Scientist: The target is a bacterial PPM-type phosphatase domain-containing protein.

Target sequence: MNTCSLPDFMEIIKPWLSSDYIQKASLDEEGRLILLFTDGIQNVYHIEDCAEAQLKGVLDDFKKRGIQVKG

Starting minibinder: DNRIIVDITMSKKDLKKLIRVMKREMLIHFGLLEEGPYSESDMLYAVNARLAIRWLSDKKLIEFFERLKKAYEELPEGEEVTLEVTLVRQ

Computed backbone of the complex, before any changes:
């Protein structure tokens, strides 16, 4: 059983995965994904039961898409 | 487990726009409105609406929408609110 929803999460937000919509992405010390959108809205996502490597892999994907990544 | 907890921090102005976009997305979800393009500014507000629709039951979705409207009515101009929603994968 897959207990981490990160792949499903990424599929849903895929249309927003560009610097046109996301100004900055980061990962905090508690493993939360912080997305700052270009209009200034900040969403903090705590995706339970995801390995740190999976979360960092997502940040690397954001970098490849041109999104500024901090951390 | 299988949860995503979302904290959304918004001004009163942003909350008003989220409510408008959420209403449109819910009407589309319930078959009462046809899909159509968003402006780029409205598109930004649709991300959390799409997440909520995908992972909340219809009952929880309606409850979340009512929470948004109540928060808007209570939030003073110039202040921000943080709303927490728990999304459960089905």
């Amino acid at each position: 059983m897959n207990t981490c929803s990160l792949p499903d999460f990424m599929e849903i937000i895929k249309p927003w995965l560009s610097s046109d919509y996301i100004q900055k992405a980061s990962l905090d010390e508690e493993g939360r994904l912080i997305l700052l959108f270009t209009d200034g809205i900040q969403n903090v996502y705590h995706i339970e039961d995801c390995a740190e490597a999976q979360l960092k892999g997502v940040l690397d994907d954001f970098k490849k898409r041109g999104i500024q990544v901090k951390g | 487990d299988n949860r995503i907890i979302v904290d959304i921090t918004m001004s009163k102005k942003d909350l008003k726009k989220l409510i408008r976009v959420m209403k449109r997305e819910m009407l589309i979800h319930f078959g009462l409105l046809e899909e159509g393009p968003y402006s780029e500014s409205d598109m930004l507000y649709a991300v959390n609406a799409r997440l909520a629709i995908r992972w909340l039951s219809d009952k929880k979705l309606i409850e979340f929408f009512e929470r948004l409207k109540k928060a808007y009515e209570e939030l003073p101009e110039g202040e921000e609110v943080t709303l927490e929603v728990t999304l459960v994968r089905q």

The structures and binding effects discussed here, however plausible, are computed rather than measured.

The first trial is N2Y, in a binder loop where Asn2 rests against the target's Thr3. What happens?

Colleague: The predicted effect is neutral, so the starting design remains the incumbent. Tyr2 hydrogen-bonds to the backbone of Thr3 and reaches the target's Cys4 and Ser5, but extra contact with this loop apparently adds little.

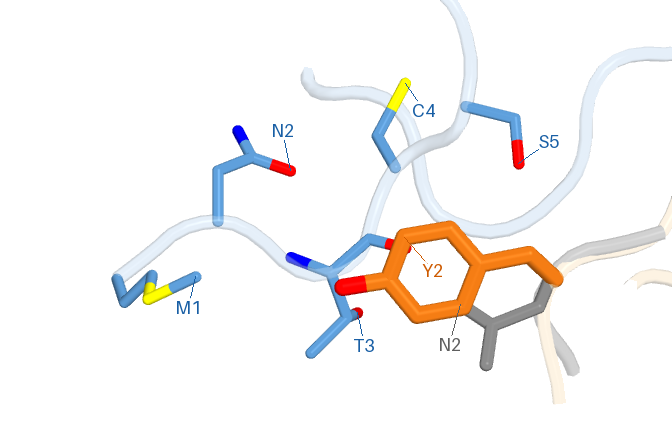
N2Y beside target residues Met1 to Ser5, with the old side chain gray, the new one orange and the target's residues blue. Here and below, any dashes link polar atoms that lie close in one sampled model; some don't hold up in repeat predictions, and the text doesn't count them.

Scientist: What about I5M+W55R? Ile5, in the binder's first strand, pairs its backbone with the target's His46. Trp55, in its second helix, lies against the target's Asp8, Phe9 and Ile12.

Colleague: That brings a large predicted loss. The complex cannot be modelled reliably, so the new contacts are unknown. Replacing an aromatic ring with a charge beside hydrophobic residues is a plausible cause, though the substitutions aren't separated.

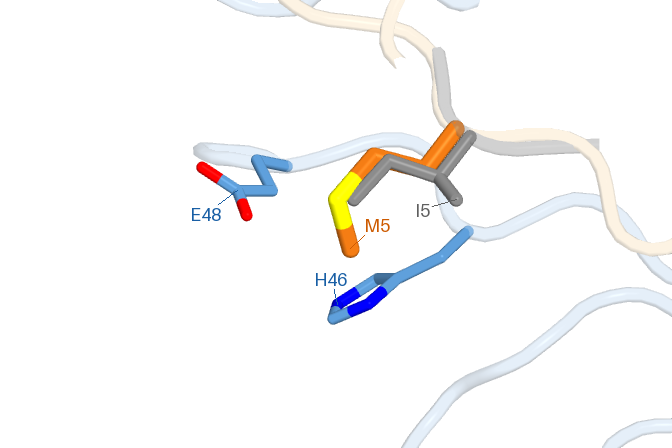
I5M with the target's His46 and Glu48.

Scientist: And R3Q? The binder's Arg3 meets the target's Glu48 through a backbone hydrogen bond, packing and a salt bridge.

Colleague: No real change is predicted. Gln3 gives up the salt bridge but keeps the rest, suggesting that strand pairing matters more here than charge.

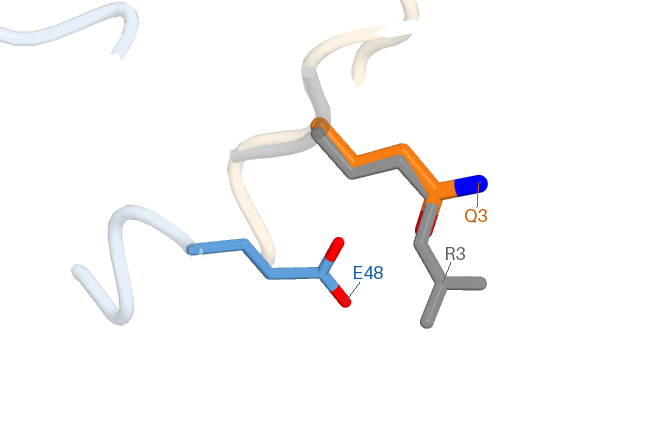
R3Q with the target's Glu48.

Scientist: In D1L+L44I, the binder's terminal Asp1 has a backbone hydrogen bond to the target's Glu48, while Leu44, in the second helix, contacts the target's Tyr21, Phe37 and Asp39. How does it fare?

Colleague: It is a predicted gain and becomes the incumbent. Leu1 makes no lasting target contact and Ile44 keeps the same neighbors, so the contacts don't explain it. Removing an acid near Glu48 or improving the fit at position 44 could help, but neither is isolated.

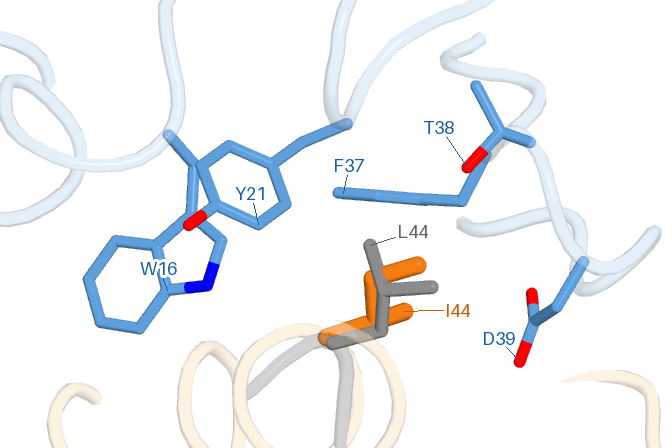
L44I with the target's Trp16, Tyr21, Phe37, Thr38 and Asp39.

Scientist: Then N48F, on that same helix. The binder's Asn48 hydrogen-bonds to the target's Asn43 and Tyr45.

Colleague: The predicted effect is strongly negative, with no trustworthy bound structure. Phenylalanine's ring cannot make those hydrogen bonds and is probably too bulky for the space.

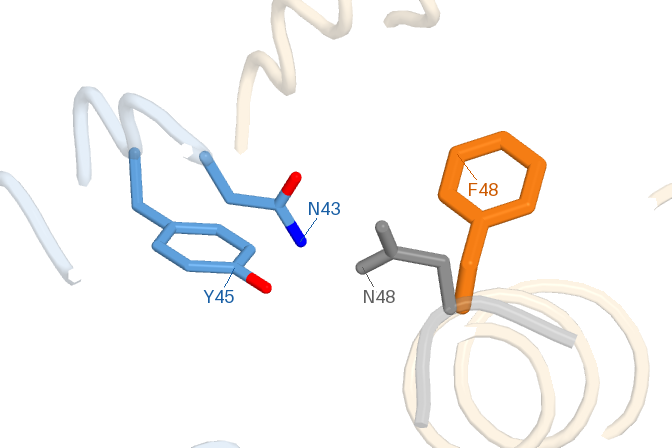
N48F with the target's Asn43 and Tyr45.

Scientist: What does M43L+N48Q do? It alters Asn48 again, along with the binder's Met43, which lies against the target's Trp16 and Tyr21 and makes a backbone hydrogen bond to Trp16.

Colleague: It gives a predicted loss. Leu43 only grazes Tyr21, and Gln48 rests on Trp16 without the old hydrogen bonds. The binder's Val47 and Leu51 also lose the target's Phe37 and Ile13, respectively. The helix seems to sit less snugly, and either substitution could be responsible.

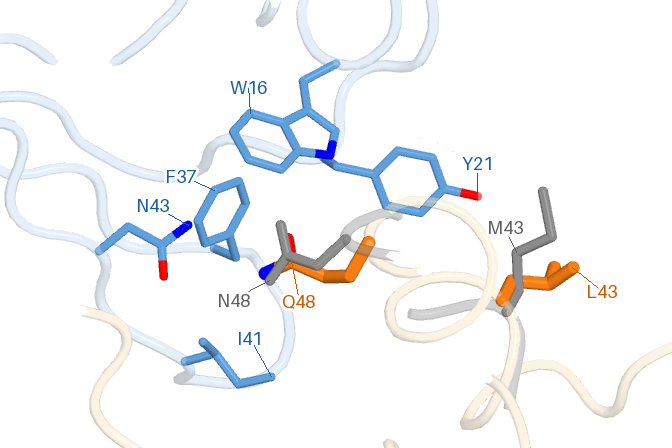
M43L+N48Q with the target's Trp16, Tyr21, Phe37, Ile41 and Asn43, the old binder laid onto the new pose.

Scientist: How about V6T, in the binder's first strand, where Val6 touches the target's Tyr45?

Colleague: A predicted loss follows. Thr6 still touches Tyr45 and adds a hydrogen bond to the backbone of the target's Val44. The two side chains have nearly the same shape, so the likely cost is burying a hydroxyl where a methyl suited the aromatic ring.

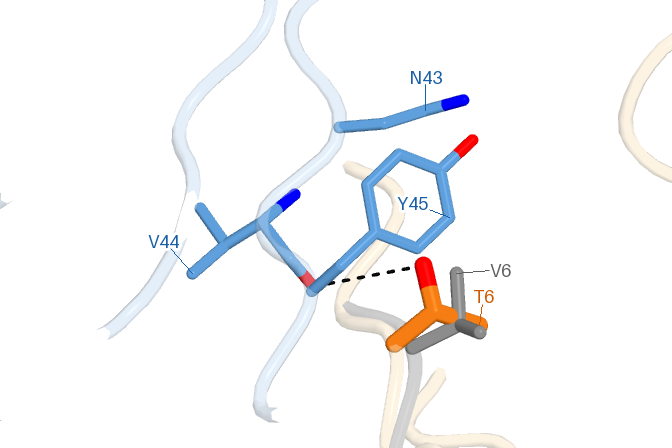
V6T with the target's Asn43, Val44 and Tyr45.

Scientist: E40R+A46L changes the binder's second helix. Glu40 touches the target's Tyr21 and sits near the like-charged Asp20, while Ala46 touches the target's Trp16.

Colleague: The predicted effect is neutral, and the incumbent stays. Arg40 forms a salt bridge with Asp20, and Leu46 remains against Trp16. An exposed salt bridge may be worth little in water, though the two effects could also cancel.

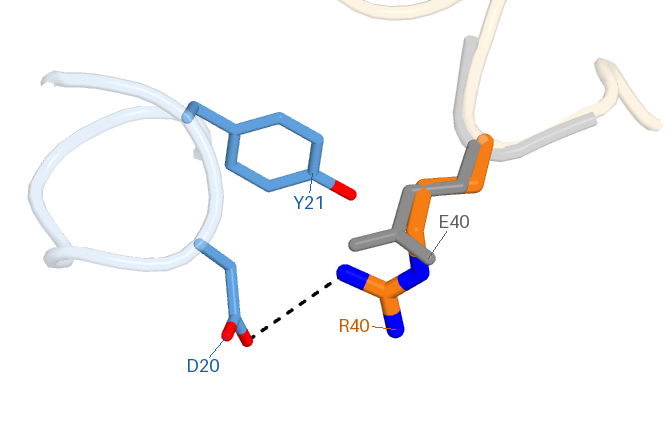
E40R with the target's Asp20 and Tyr21.

Scientist: What of I5N, at the binder position whose backbone pairs with the target's His46?

Colleague: Predicted binding is essentially unchanged. Asn5 keeps the pairing, which needs no particular side chain. That tolerance makes W55R the likelier culprit in the earlier pair, without proving it.

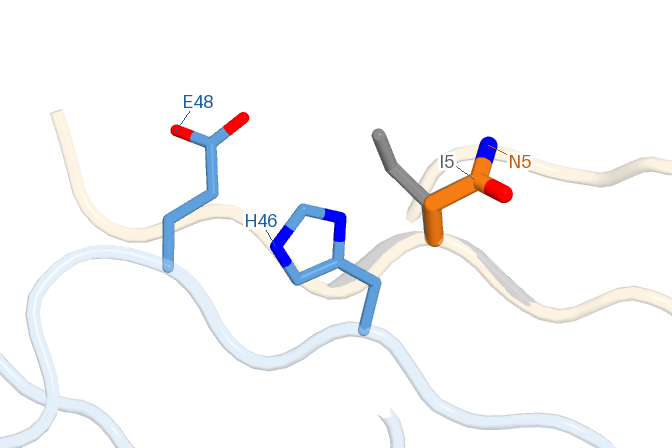
I5N with the target's His46 and Glu48.

Scientist: And R3K+A46V? The binder's Arg3 has its backbone bond, packing and salt bridge with the target's Glu48, and Ala46 touches the target's Trp16.

Colleague: The predicted effect is negative. Lys3 and Val46 preserve those contacts, but the binder's Arg50 leaves Trp16. Since glutamine is tolerated at position 3, suspicion falls on valine, whose branching near the backbone suits helices poorly. The pair doesn't settle that.

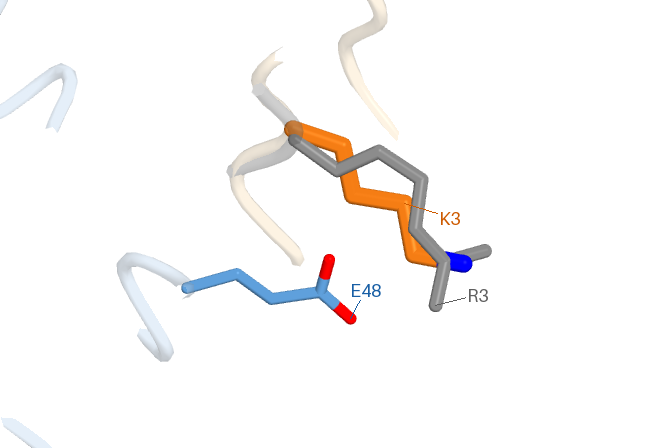
R3K with the target's Glu48.

Scientist: Next is L1G. Leu1, at the binder's terminus, has no stable contact with the target.

Colleague: This yields a predicted gain and is carried forward. Gly1 makes backbone hydrogen bonds to the target's Thr3, Ser5 and Asp49. Without a side chain, the terminus can probably tuck in close enough to reach them.

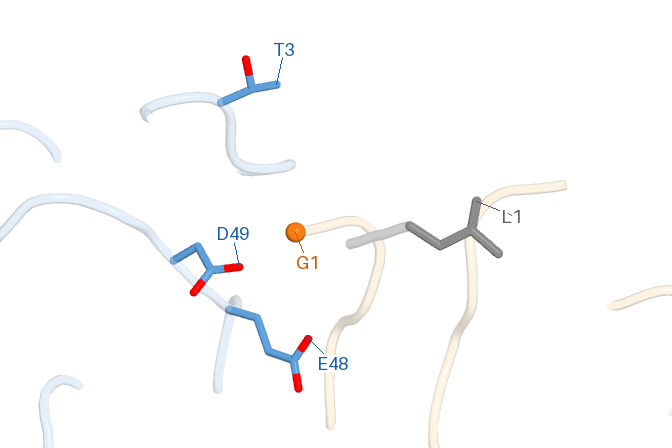
L1G with the target's Thr3, Glu48 and Asp49, the old binder laid onto the new pose.

Scientist: What about E40R+R50H? The binder's Glu40 still sits by the target's Asp20 and Tyr21, and Arg50, further along the helix, leans on the target's Trp16.

Colleague: Neither gain nor loss is predicted. Arg40 contacts both its neighbors and forms a salt bridge with Asp20. His50 keeps the Trp16 contact, so a ring can apparently stand in for arginine there.

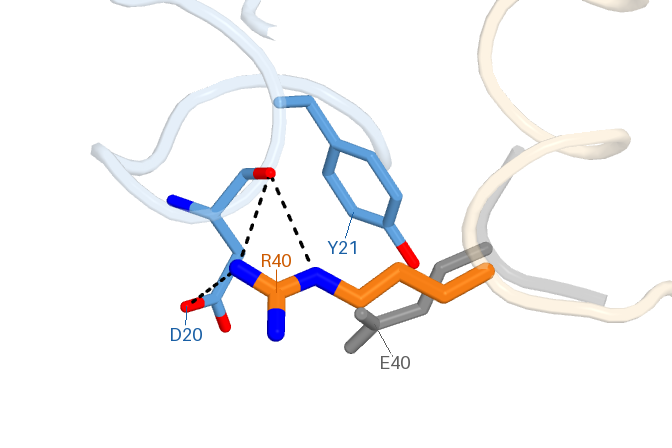
E40R, from the E40R+R50H pair, with the target's Asp20 and Tyr21.

Scientist: And E40R alone, replacing that binder acid beside the target's Asp20 and Tyr21?

Colleague: Its predicted effect is neutral too, so Glu40 stays. The salt bridge forms again, suggesting that this charge pairing adds little and that R50H was hiding no benefit.

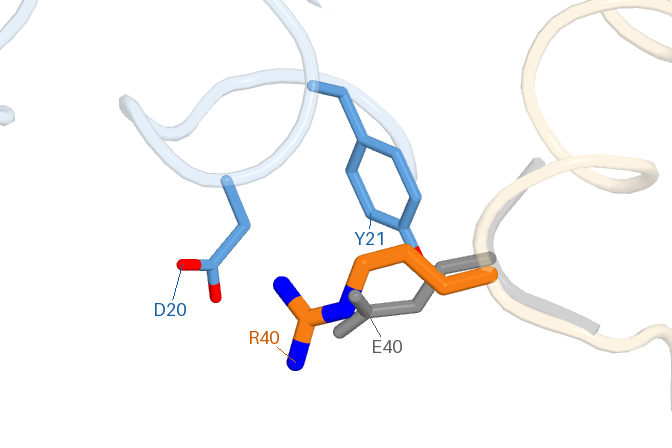
E40R alone with the target's Asp20 and Tyr21.

Scientist: How does I4L+A46W fare? The binder's Ile4, in the first strand, nestles among the target's Ser5, Phe9, Tyr45 and Ile47. Ala46 now only brushes the target's Trp16.

Colleague: There is a large predicted loss, and no dependable bound arrangement emerges. Leucine may fit the pocket badly, or tryptophan may crowd Trp16. The trial cannot tell these apart.

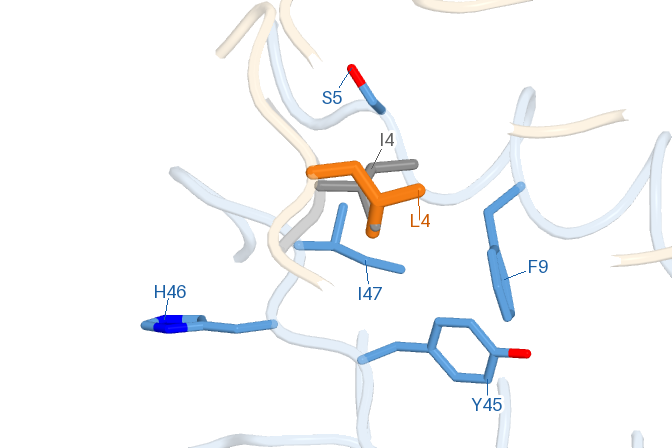
I4L with the target's Ser5, Phe9, Tyr45, His46 and Ile47.

Scientist: Then D14N, in the binder's first helix. Asp14 touches the target's Ile41 and lies close to the target's Asp39.

Colleague: The predicted effect is positive, making this the incumbent. Asn14 keeps Ile41 and hydrogen-bonds to the backbone of Asp39, while the binder's Met10 and Tyr45 gain packing against Ile41 and Asp39, respectively. The amide probably removes repulsion and supplies a hydrogen-bond donor at almost the same size.

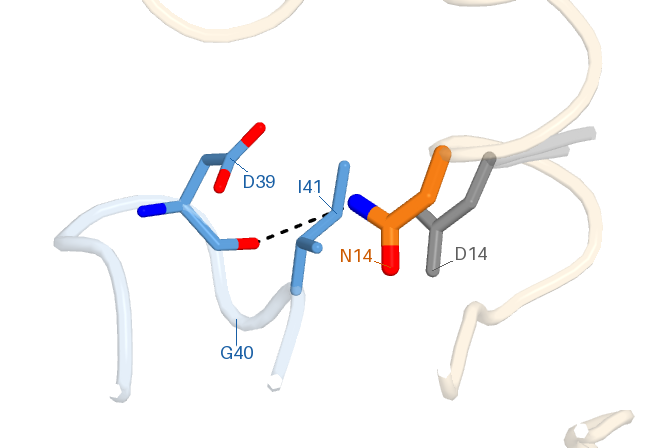
D14N with the target's Asp39, Gly40 and Ile41.

Scientist: And I8Y+N14R? Ile8, in the binder's first strand, skims the target's Ile41, Gln42 and Asn43. Asn14 has those contacts with Asp39 and Ile41.

Colleague: That is a predicted loss. Tyr8 rests on Asn43, and Arg14 keeps the old contacts and adds the target's Gly40. However, the binder's Thr9 loses its backbone pairing with Gln42, Ile4 leaves the target's Tyr45, and Gly1 loses the target's Ser5. Added bulk at either position may pry the strand away.

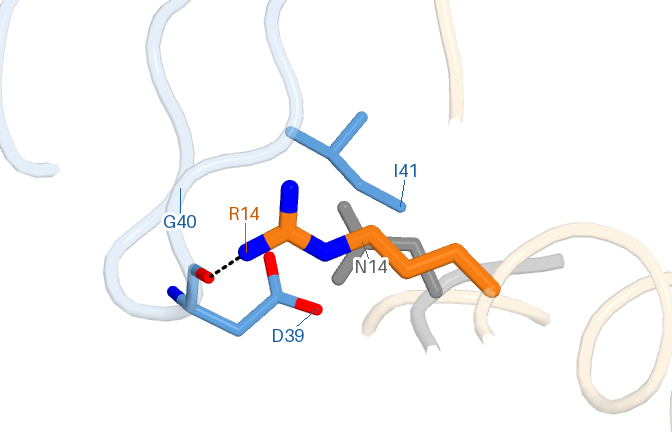
N14R with the target's Asp39, Gly40 and Ile41.

Scientist: Which design is best overall?

Colleague: The incumbent carrying D1G+D14N+L44I, a large predicted gain over the start, with a confidently modelled interface.

Final sequence: GNRIIVDITMSKKNLKKLIRVMKREMLIHFGLLEEGPYSESDMIYAVNARLAIRWLSDKKLIEFFERLKKAYEELPEGEEVTLEVTLVRQ

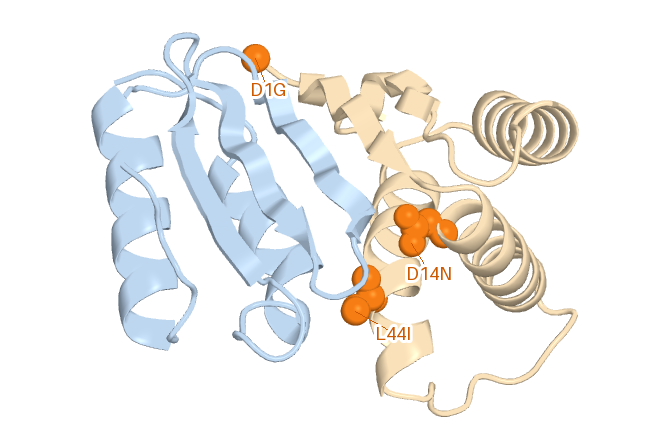
The whole final complex, with the target pale blue, the binder pale orange and the side chains that differ from the start as orange spheres.

Scientist: So what does this target want from a binder?

Colleague: The predictions favor a strand paired with the target's Gln42, Val44, His46 and Glu48 through binder positions 9, 7, 5 and 3. Side chains at 3 and 5 can vary, while the hydrophobic Ile4 and Val6 against the target's Tyr45 are best kept.

Alongside it, they favor a helix whose Met43, Ile44, Val47, Leu51 and Trp55 cover the target's Phe9, Ile12, Ile13, Trp16, Tyr21 and Phe37. Compact polar residues suit binder positions 48 and 14, where asparagines hydrogen-bond to the target's Asn43 and Asp39, and glycine suits position 1.

They disfavor a bulky ring at binder position 48, a hydroxyl at 6 and an acid at 14. Arginine at 55, leucine at 4 or 43, valine or tryptophan at 46, and added bulk at 8 or 14 are suspect, though seen only in pairs. Salt bridges from positions 3 and 40 bring no clear predicted benefit.